# A minibinder interface on Prevotella YopX

The site addressed here, on the YopX protein from Prevotella sp. tc2-28, mixes aromatic and aliphatic side chains with acidic groups and exposed strand backbone. A binder must cover the nonpolar surface while leaving the polar groups a partner or access to water. All structures and effects on binding are computed, and none has been tested experimentally.

Target sequence: MAMGKRTQMNMEWKFRGWDATGNKGWVYGDLVHNQKITKTGLEPRVMVGGYEVVPESVGLWTGRKDSNGKDIFVGDILRDAWDLVNEVIWDDDAAGVYLYYKDIYSTFMDKEYEHMEIIGNNFLNKELLDNE

Starting binder, 90 residues: QRIIISGKAGPLKKFIVAVAEHGDDEEFAAQYMRTFEKVAQNPEKFETFKKKIEFLDDEYKDLLLELLEEAKEQGVKGVDRLIEALKEVM

Here is the predicted structure of the unmutated complex.
């Protein structure tokens, strides 16, 4: 087996988030944690692409695409060729992106997502994960 | 228990493990039996199955054979075709 080259993560780190204040839906860009001025003082807020977003909606861009050429974000839900429903997660223990199904973890390094289809995400479509 | 899958044919390996771990669940059992039937009956899926089983090590091949034989006992159509293909690479 040939030795693979190590690659350094040089990509543009991008995020998505769900617009909290308008009706734009998903917005994309740099993730910023800053503060906003309210009547009661300064309050923390989360922004993506210059828009305030729902913090729980924030997902990291993986730099990879599904079978339809759609960009995959952490939090996306993918159906594989064997009909399993996989969640794209950030696994803190491994410090990496994984495809998760019922305590079974697949490494993102193997590029199996290229043969999977995004069917939703864990913010808008939590029901697809069905309590697992 | 946390299970880590890596290497070629990862989705197939994950499917095999999922059936082995969760196959007693009635809803999942119906799902995976339909998946086996679909793979056996659809030419593109069958060709994909034949390609992917070549990447399974012996432990996964043995487990998959056991699952396919159980599906055959449960009456899943076309499973003989999958069993025959698997035995050719065992």
């Amino acid at each position: 087996m040939a030795m693979g080259k190590r690659t350094q993560m040089n990509m543009e780190w991008k995020f998505r988030g769900w617009d909290a204040t308008g009706n734009k839906g998903w917005v994309y860009g740099d993730l910023v944690h800053n503060q906003k001025i309210t009547k009661t003082g300064l309050e923390p807020r989360v922004m993506v692409g210059g828009y305030e977003v729902v913090p729980e909606s924030v997902g990291l861009w993986t730099g990879r695409k599904d079978s339809n050429g759609k960009d995959i974000f952490v939090g996306d839900i993918l159906r594989d060729a064997w009909d399993l429903v996989n969640e794209v997660i950030w696994d803190d223990d491994a410090a990496g992106v994984y495809l998760y199904y019922k305590d079974i973890y697949s490494t993102f390094m193997d590029k199996e997502y290229e043969h999977m289809e995004i069917i939703g995400n864990n913010f808008l479509n939590k029901e697809l994960l069905d309590n697992e | 228990q946390r299970i880590i899958i890596s290497g070629k044919a990862g989705p197939l390996k994950k499917f095999i493990v999922a059936v082995a771990e969760h196959g007693d669940d009635e809803e999942f059992a119906a799902q995976y039996m339909r998946t086996f039937e679909k793979v056996a009956q659809n030419p593109e899926k069958f060709e994909t199955f034949k390609k992917k089983i070549e990447f399974l090590d012996d432990e996964y091949k043995d487990l998959l054979l056991e699952l396919l034989e159980e599906a055959k006992e449960q009456g899943v159509k076309g499973v003989d075709r999958l069993i025959e293909a698997l035995k050719e690479v065992m």

Every residue cited with a number of 80 or above is the target's, and all others are the binder's. Each candidate is compared with the parent, the best design up to that point.

## The strand and second helix

I3F+Q31Y is predicted to hurt binding. In the binder's strand, F3 keeps isoleucine's backbone hydrogen bonds to D103 and Y105 and its contact with I104. In the second helix, Y31 trades glutamine's bond to the D83 backbone for bonds to the W82 and L84 backbones, while T35 loses its bond to D83. The new contacts may not repay the cost of accommodating larger rings.

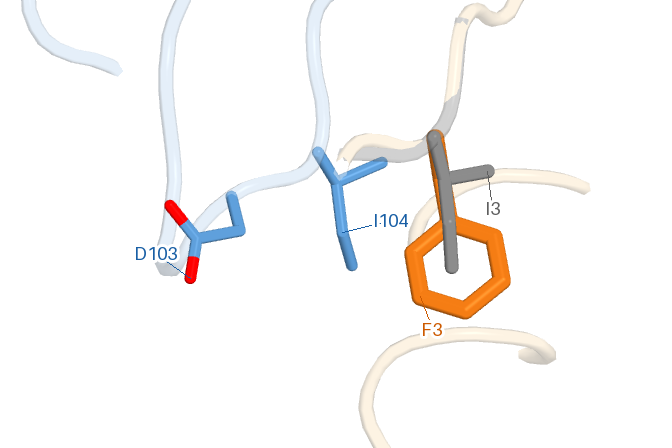
I3F beside target D103 and I104, with the old side chain gray, the new one orange and target residues blue. Each close-up shows one of several predicted models, with close polar atoms joined by dashes; the description keeps to bonds found in a majority of the models.

I3H+K38N ties with the parent in predicted binding. H3 preserves the strand contacts, and N38 gives up lysine's salt bridge to D83. That bridge may be dispensable, although the changes could offset each other.

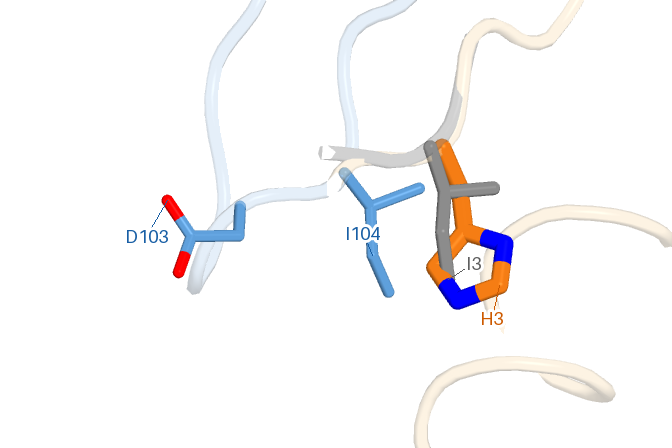
I3H with target D103 and I104.

## The loop and first helix

For G7P+L12P, the computed verdict is a greatly impaired binder. Proline has no amide hydrogen, and loop residue P7 loses glycine's backbone bond to D110. P12 still meets W82 but probably distorts the first helix, where K14 loses its L84 contact and its hydrogen bond to the L99 backbone.

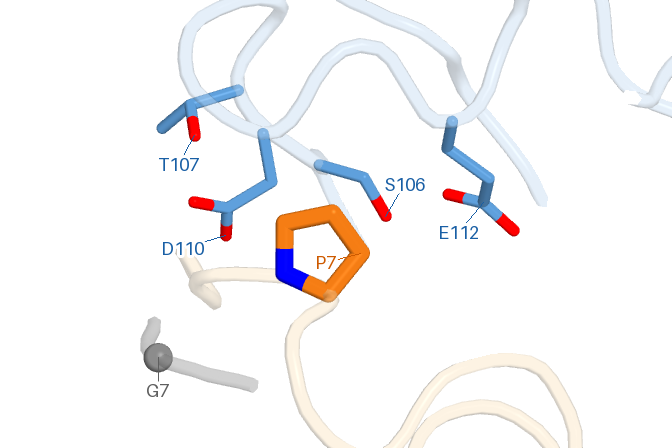
G7P with target S106, T107, D110 and E112, the old binder overlaid on the new pose.

G10F+V17K weakens the modelled interaction. Glycine only grazes E112, whereas F10 reaches L99, S106, D110, E112 and M116. However, K17 largely gives up valine's packing against I104, K14 again loses L84 and L99, and I5 loses its backbone pairing with T107. The ring may be wedging the partners apart.

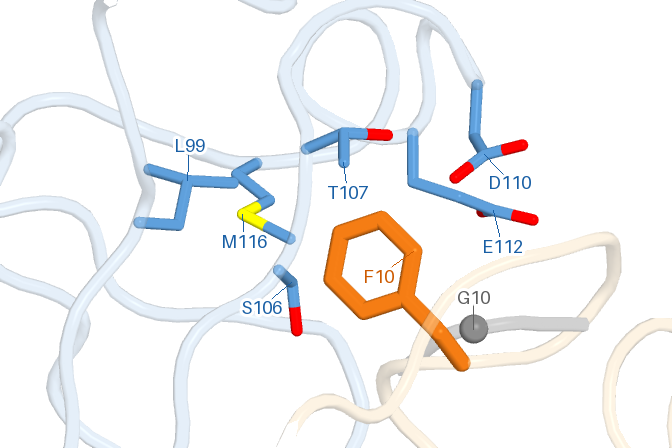
G10F among target L99, S106, D110, E112 and M116.

## The strand and helical face

I3L+Y32F is predicted to favor complex formation. L3 retains I104 and the Y105 pairing but drops the bond to D103. F32 lightly brushes L84 and Y101, where tyrosine had no lasting contact. F28 shifts from L84 to K102, and K52 gains W82. Removing the hydroxyl may let the helices settle better, though neither change is isolated. This candidate becomes the parent.

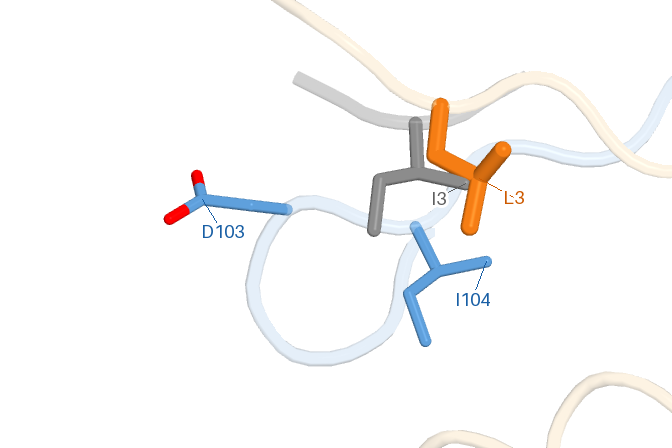
I3L with target D103 and I104.

I5H+K52H is expected to weaken binding greatly. H5 loses isoleucine's I104 contact and Y105 pairing, and R2 takes up backbone bonds to D103 and Y105 while losing its salt bridges, suggesting a slipped strand. In the third helix, the shorter, mostly neutral H52 forfeits the E112 salt bridge and most contact with W82.

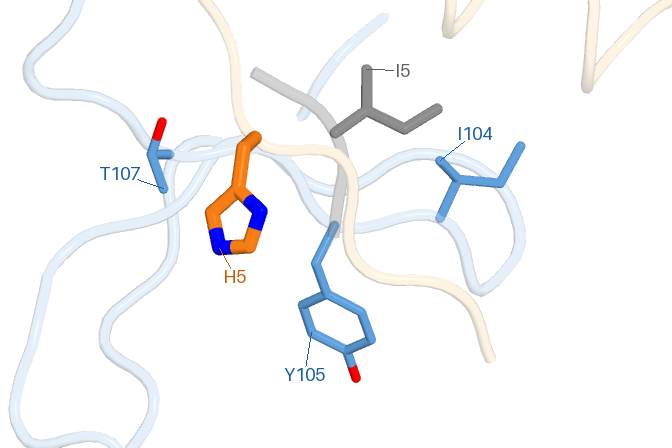
I5H with target I104, Y105 and T107.

K14Y+H22Q severely hurts predicted binding. In the parent, K14 lies against L84 and I104 and hydrogen-bonds to N86, S106 and the L99 backbone, while H22 rests on K102. The candidate has no reliably modelled arrangement, so its contacts are unknown. A rigid ring plausibly cannot replace lysine's flexible stem and polar tip.

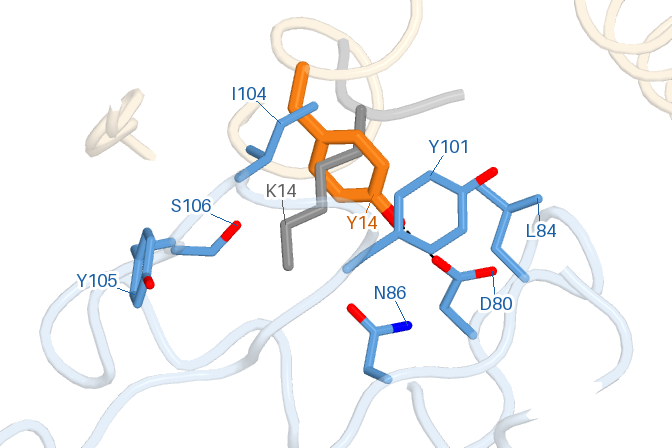
K14Y with target L84, N86, I104 and S106.

Between R2A+K8D and the parent, the predicted advantage goes to the parent. A2 still touches Y105 but cannot form arginine's salt bridges to D91 and D93. In the loop, D8 puts a negative charge near E112. Both changes appear ill suited to an acidic surface.

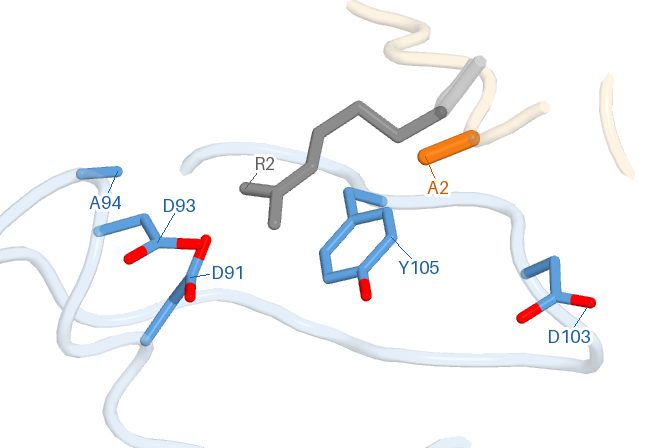
R2A with target D91, D93 and Y105.

## Around target W82 and along the strand

P11V+V17L is computed to give a much poorer binder. V11 keeps proline's contacts with D80, E112 and M116 and adds W82, and L17 still meets I104. The visible loss is K14's bond to L99. Proline may suit the start of this helix, but the contacts scarcely explain so large a decline.

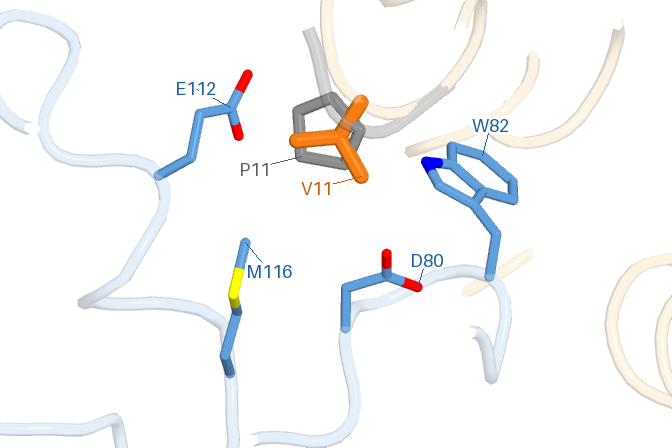
P11V with target D80, W82, E112 and M116.

I4V+V39E greatly weakens the predicted interaction, and no dependable complex emerges. In the parent, I4 only skims Y105 and T107, whereas V39 sits against W82. Placing a carboxylate beside that indole ring is the likelier problem, though untested alone.

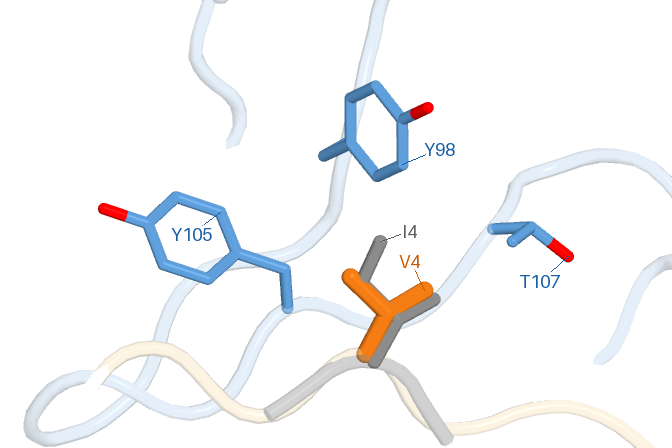
I4V with target Y98, Y105 and T107.

G7R+K52D strongly disfavors complex formation in the model. R7 keeps the backbone bond to D110 without adding a salt bridge. D52 loses both W82 and E112, as might be expected of a short acid replacing a long base. K14's bond to L99 also disappears.

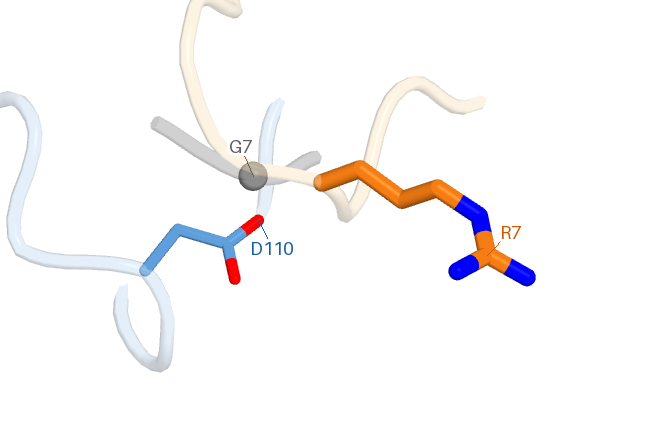
G7R with target D110.

The expectation for L12V+T48Y is much weaker binding. V12 still touches W82, and Y48 extends threonine's marginal contact there into packing against A81, W82 and H115. Yet P11 leaves D80 and M116, and K14 loses L99. The added bulk, or valine's lower helix propensity, may displace the first helix.

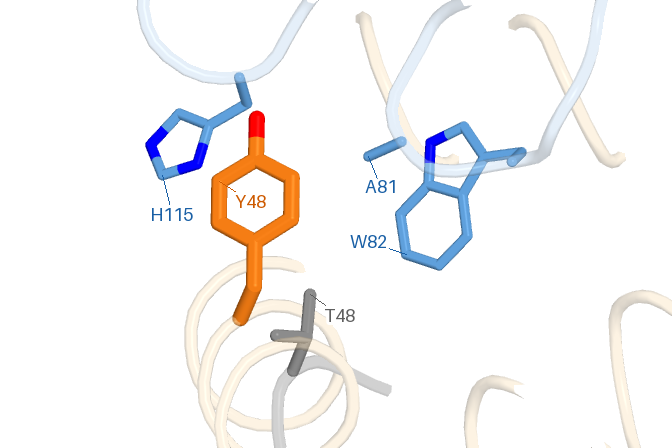
T48Y with target A81, W82 and H115.

## The strand and adjoining loop

I5L+G10S is predicted to help binding. L5 keeps I104 and Y105 and restores the T107 backbone pairing that the parent lacks, and S6 also meets T107. S10 hydrogen-bonds to D110, where glycine made no lasting contact. These gains seem to outweigh the loss of A18's L84 contact and Q31's bond to D83. Both changes are carried forward in the new parent.

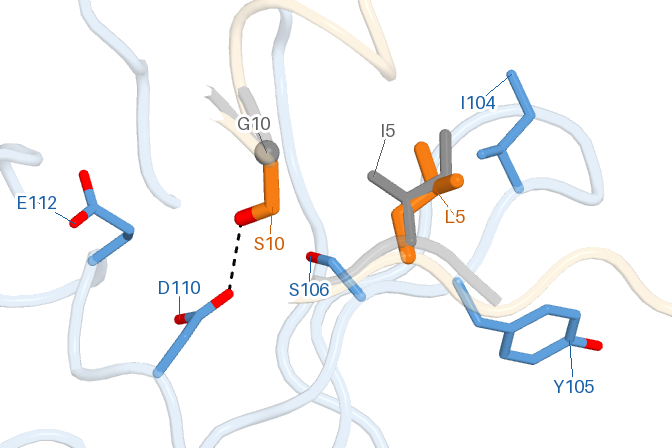
I5L and G10S with target I104, Y105, S106, D110 and E112.

L3M+K8M falls far behind the parent in predicted binding. M3 reproduces leucine's contacts, M8 remains peripheral to E112, and A18 loses Y101. A positive charge is removed near an acidic patch, but the contacts do not account for the size of the effect.

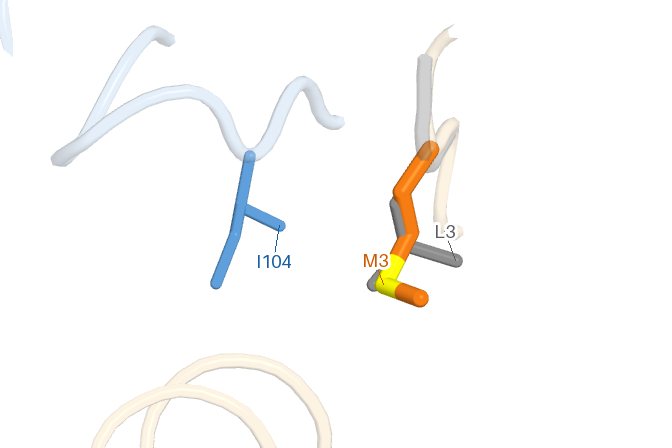
L3M with target I104.

For K8E+Q31M, the modelled result is a severely impaired binder. E8 brings like charge close to E112, while M31 exchanges glutamine's faint contacts with D83 and L84 for equally faint ones with Y101 and E132. Repulsion is a plausible contributor, as with K8D.

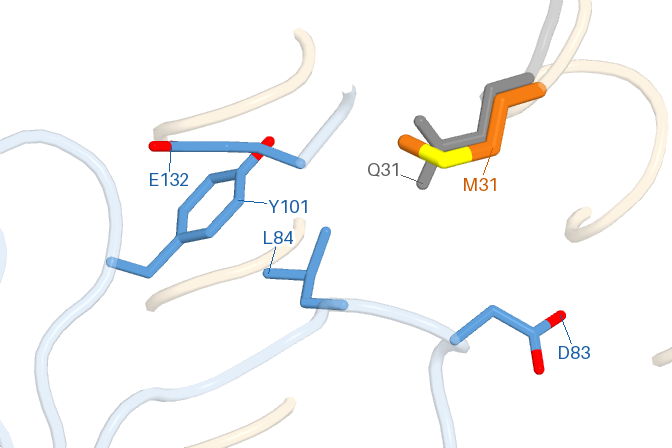
Q31M with target D83, L84, Y101 and E132.

## The first helix and surroundings of target I104

K8P+K14M weakens the computed interaction. P8, like lysine, hardly reaches E112. M14 keeps the nonpolar contacts with L84, Y101 and I104 but loses the hydrogen bonds to N86, S106 and L99, and S10 loses D110. Methionine apparently replaces lysine's stem but not its tip.

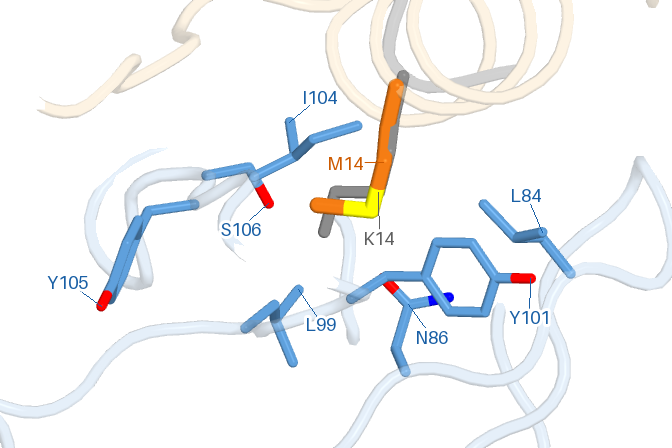
K14M with target L84, N86, L99, Y101, I104 and S106.

L5V+E21L is predicted to strongly disfavor complex formation. V5 retains I104 and Y105 but loses the T107 pairing. L21 reaches I104, which glutamate did not, while L3 loses I104 and K14 loses Y101. A shorter strand side chain and a new competitor for I104 may unsettle this cluster.

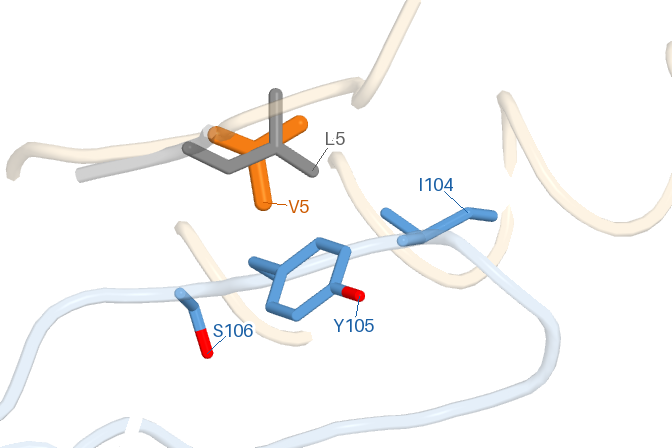
L5V with target I104, Y105 and S106.

K14M+A18Y is expected to weaken binding drastically, and the model cannot place the binder with confidence. Because K14M still gives a defined complex alongside K8P, suspicion falls on Y18, which may not fit where alanine lies against Y101.

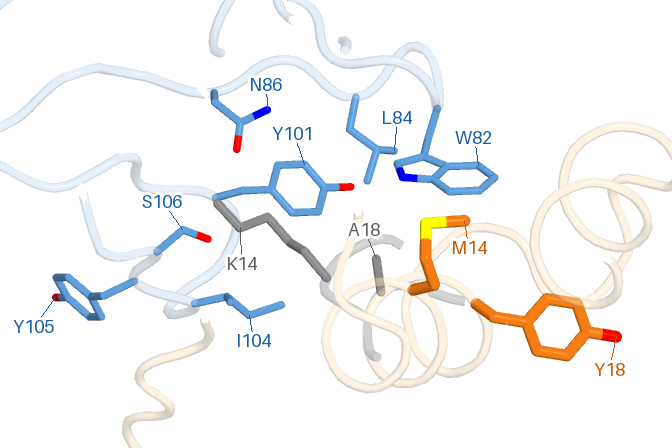
K14M and A18Y with target W82, L84, N86, Y101 and I104.

K8P+K14A badly hurts predicted binding. P8 again stays peripheral, and A14 retains only I104, losing L84, Y101 and lysine's hydrogen bonds. The decline exceeds that of K8P+K14M, which differs only at position 14, suggesting that a long nonpolar stem has value in itself.

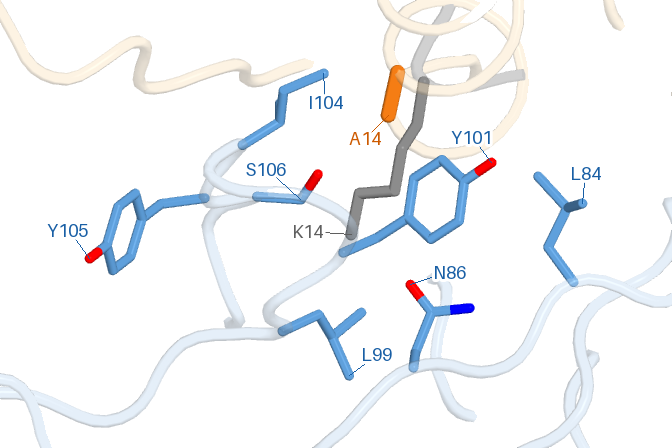
K14A with target L84, N86, L99, Y101, I104 and S106.

## What the target asks of a binder

The best design overall carries I3L+I5L+G10S+Y32F. It is predicted to bind better than the starting binder, through a confidently modelled interface.

Final binder: QRLILSGKASPLKKFIVAVAEHGDDEEFAAQFMRTFEKVAQNPEKFETFKKKIEFLDDEYKDLLLELLEEAKEQGVKGVDRLIEALKEVM

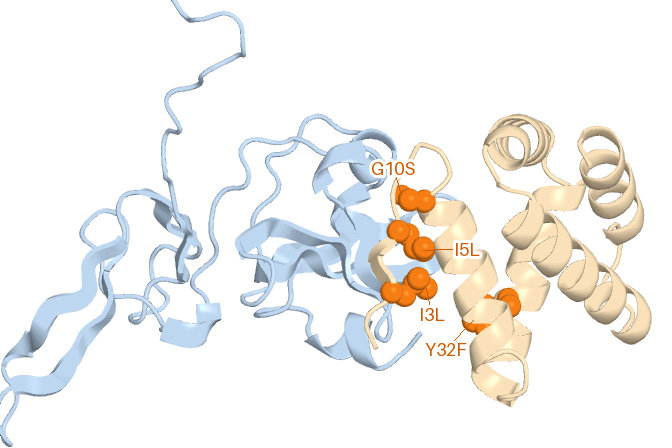
The final complex, with the target pale blue, the binder pale orange and side chains that differ from the start as orange spheres.

The predictions favor a binder strand paired with target Y105 and T107, with leucines at positions 3 and 5 against I104. They favor lysine at 14, its stem against L84, Y101 and I104 and its tip bonded to N86, S106 and the L99 backbone. Compact residues suit the neighboring helix surface: serine at 10 for D110, then P11, V17 and A18.

Target W82 is best covered by nonpolar groups from L12, F15, V39, F49 and the stem of K52, with phenylalanine nearby at 32. Positive charge appears preferable at 2, near D91, and at 8 and 52, near E112, whereas the K38 salt bridge seems less important.

The models argue against acids near E112 or W82, proline at 7 or 12, and large rings at 10, 14, 18 or 48, even where a ring adds contacts. Because the changes come in pairs, most of these individual preferences remain inferences.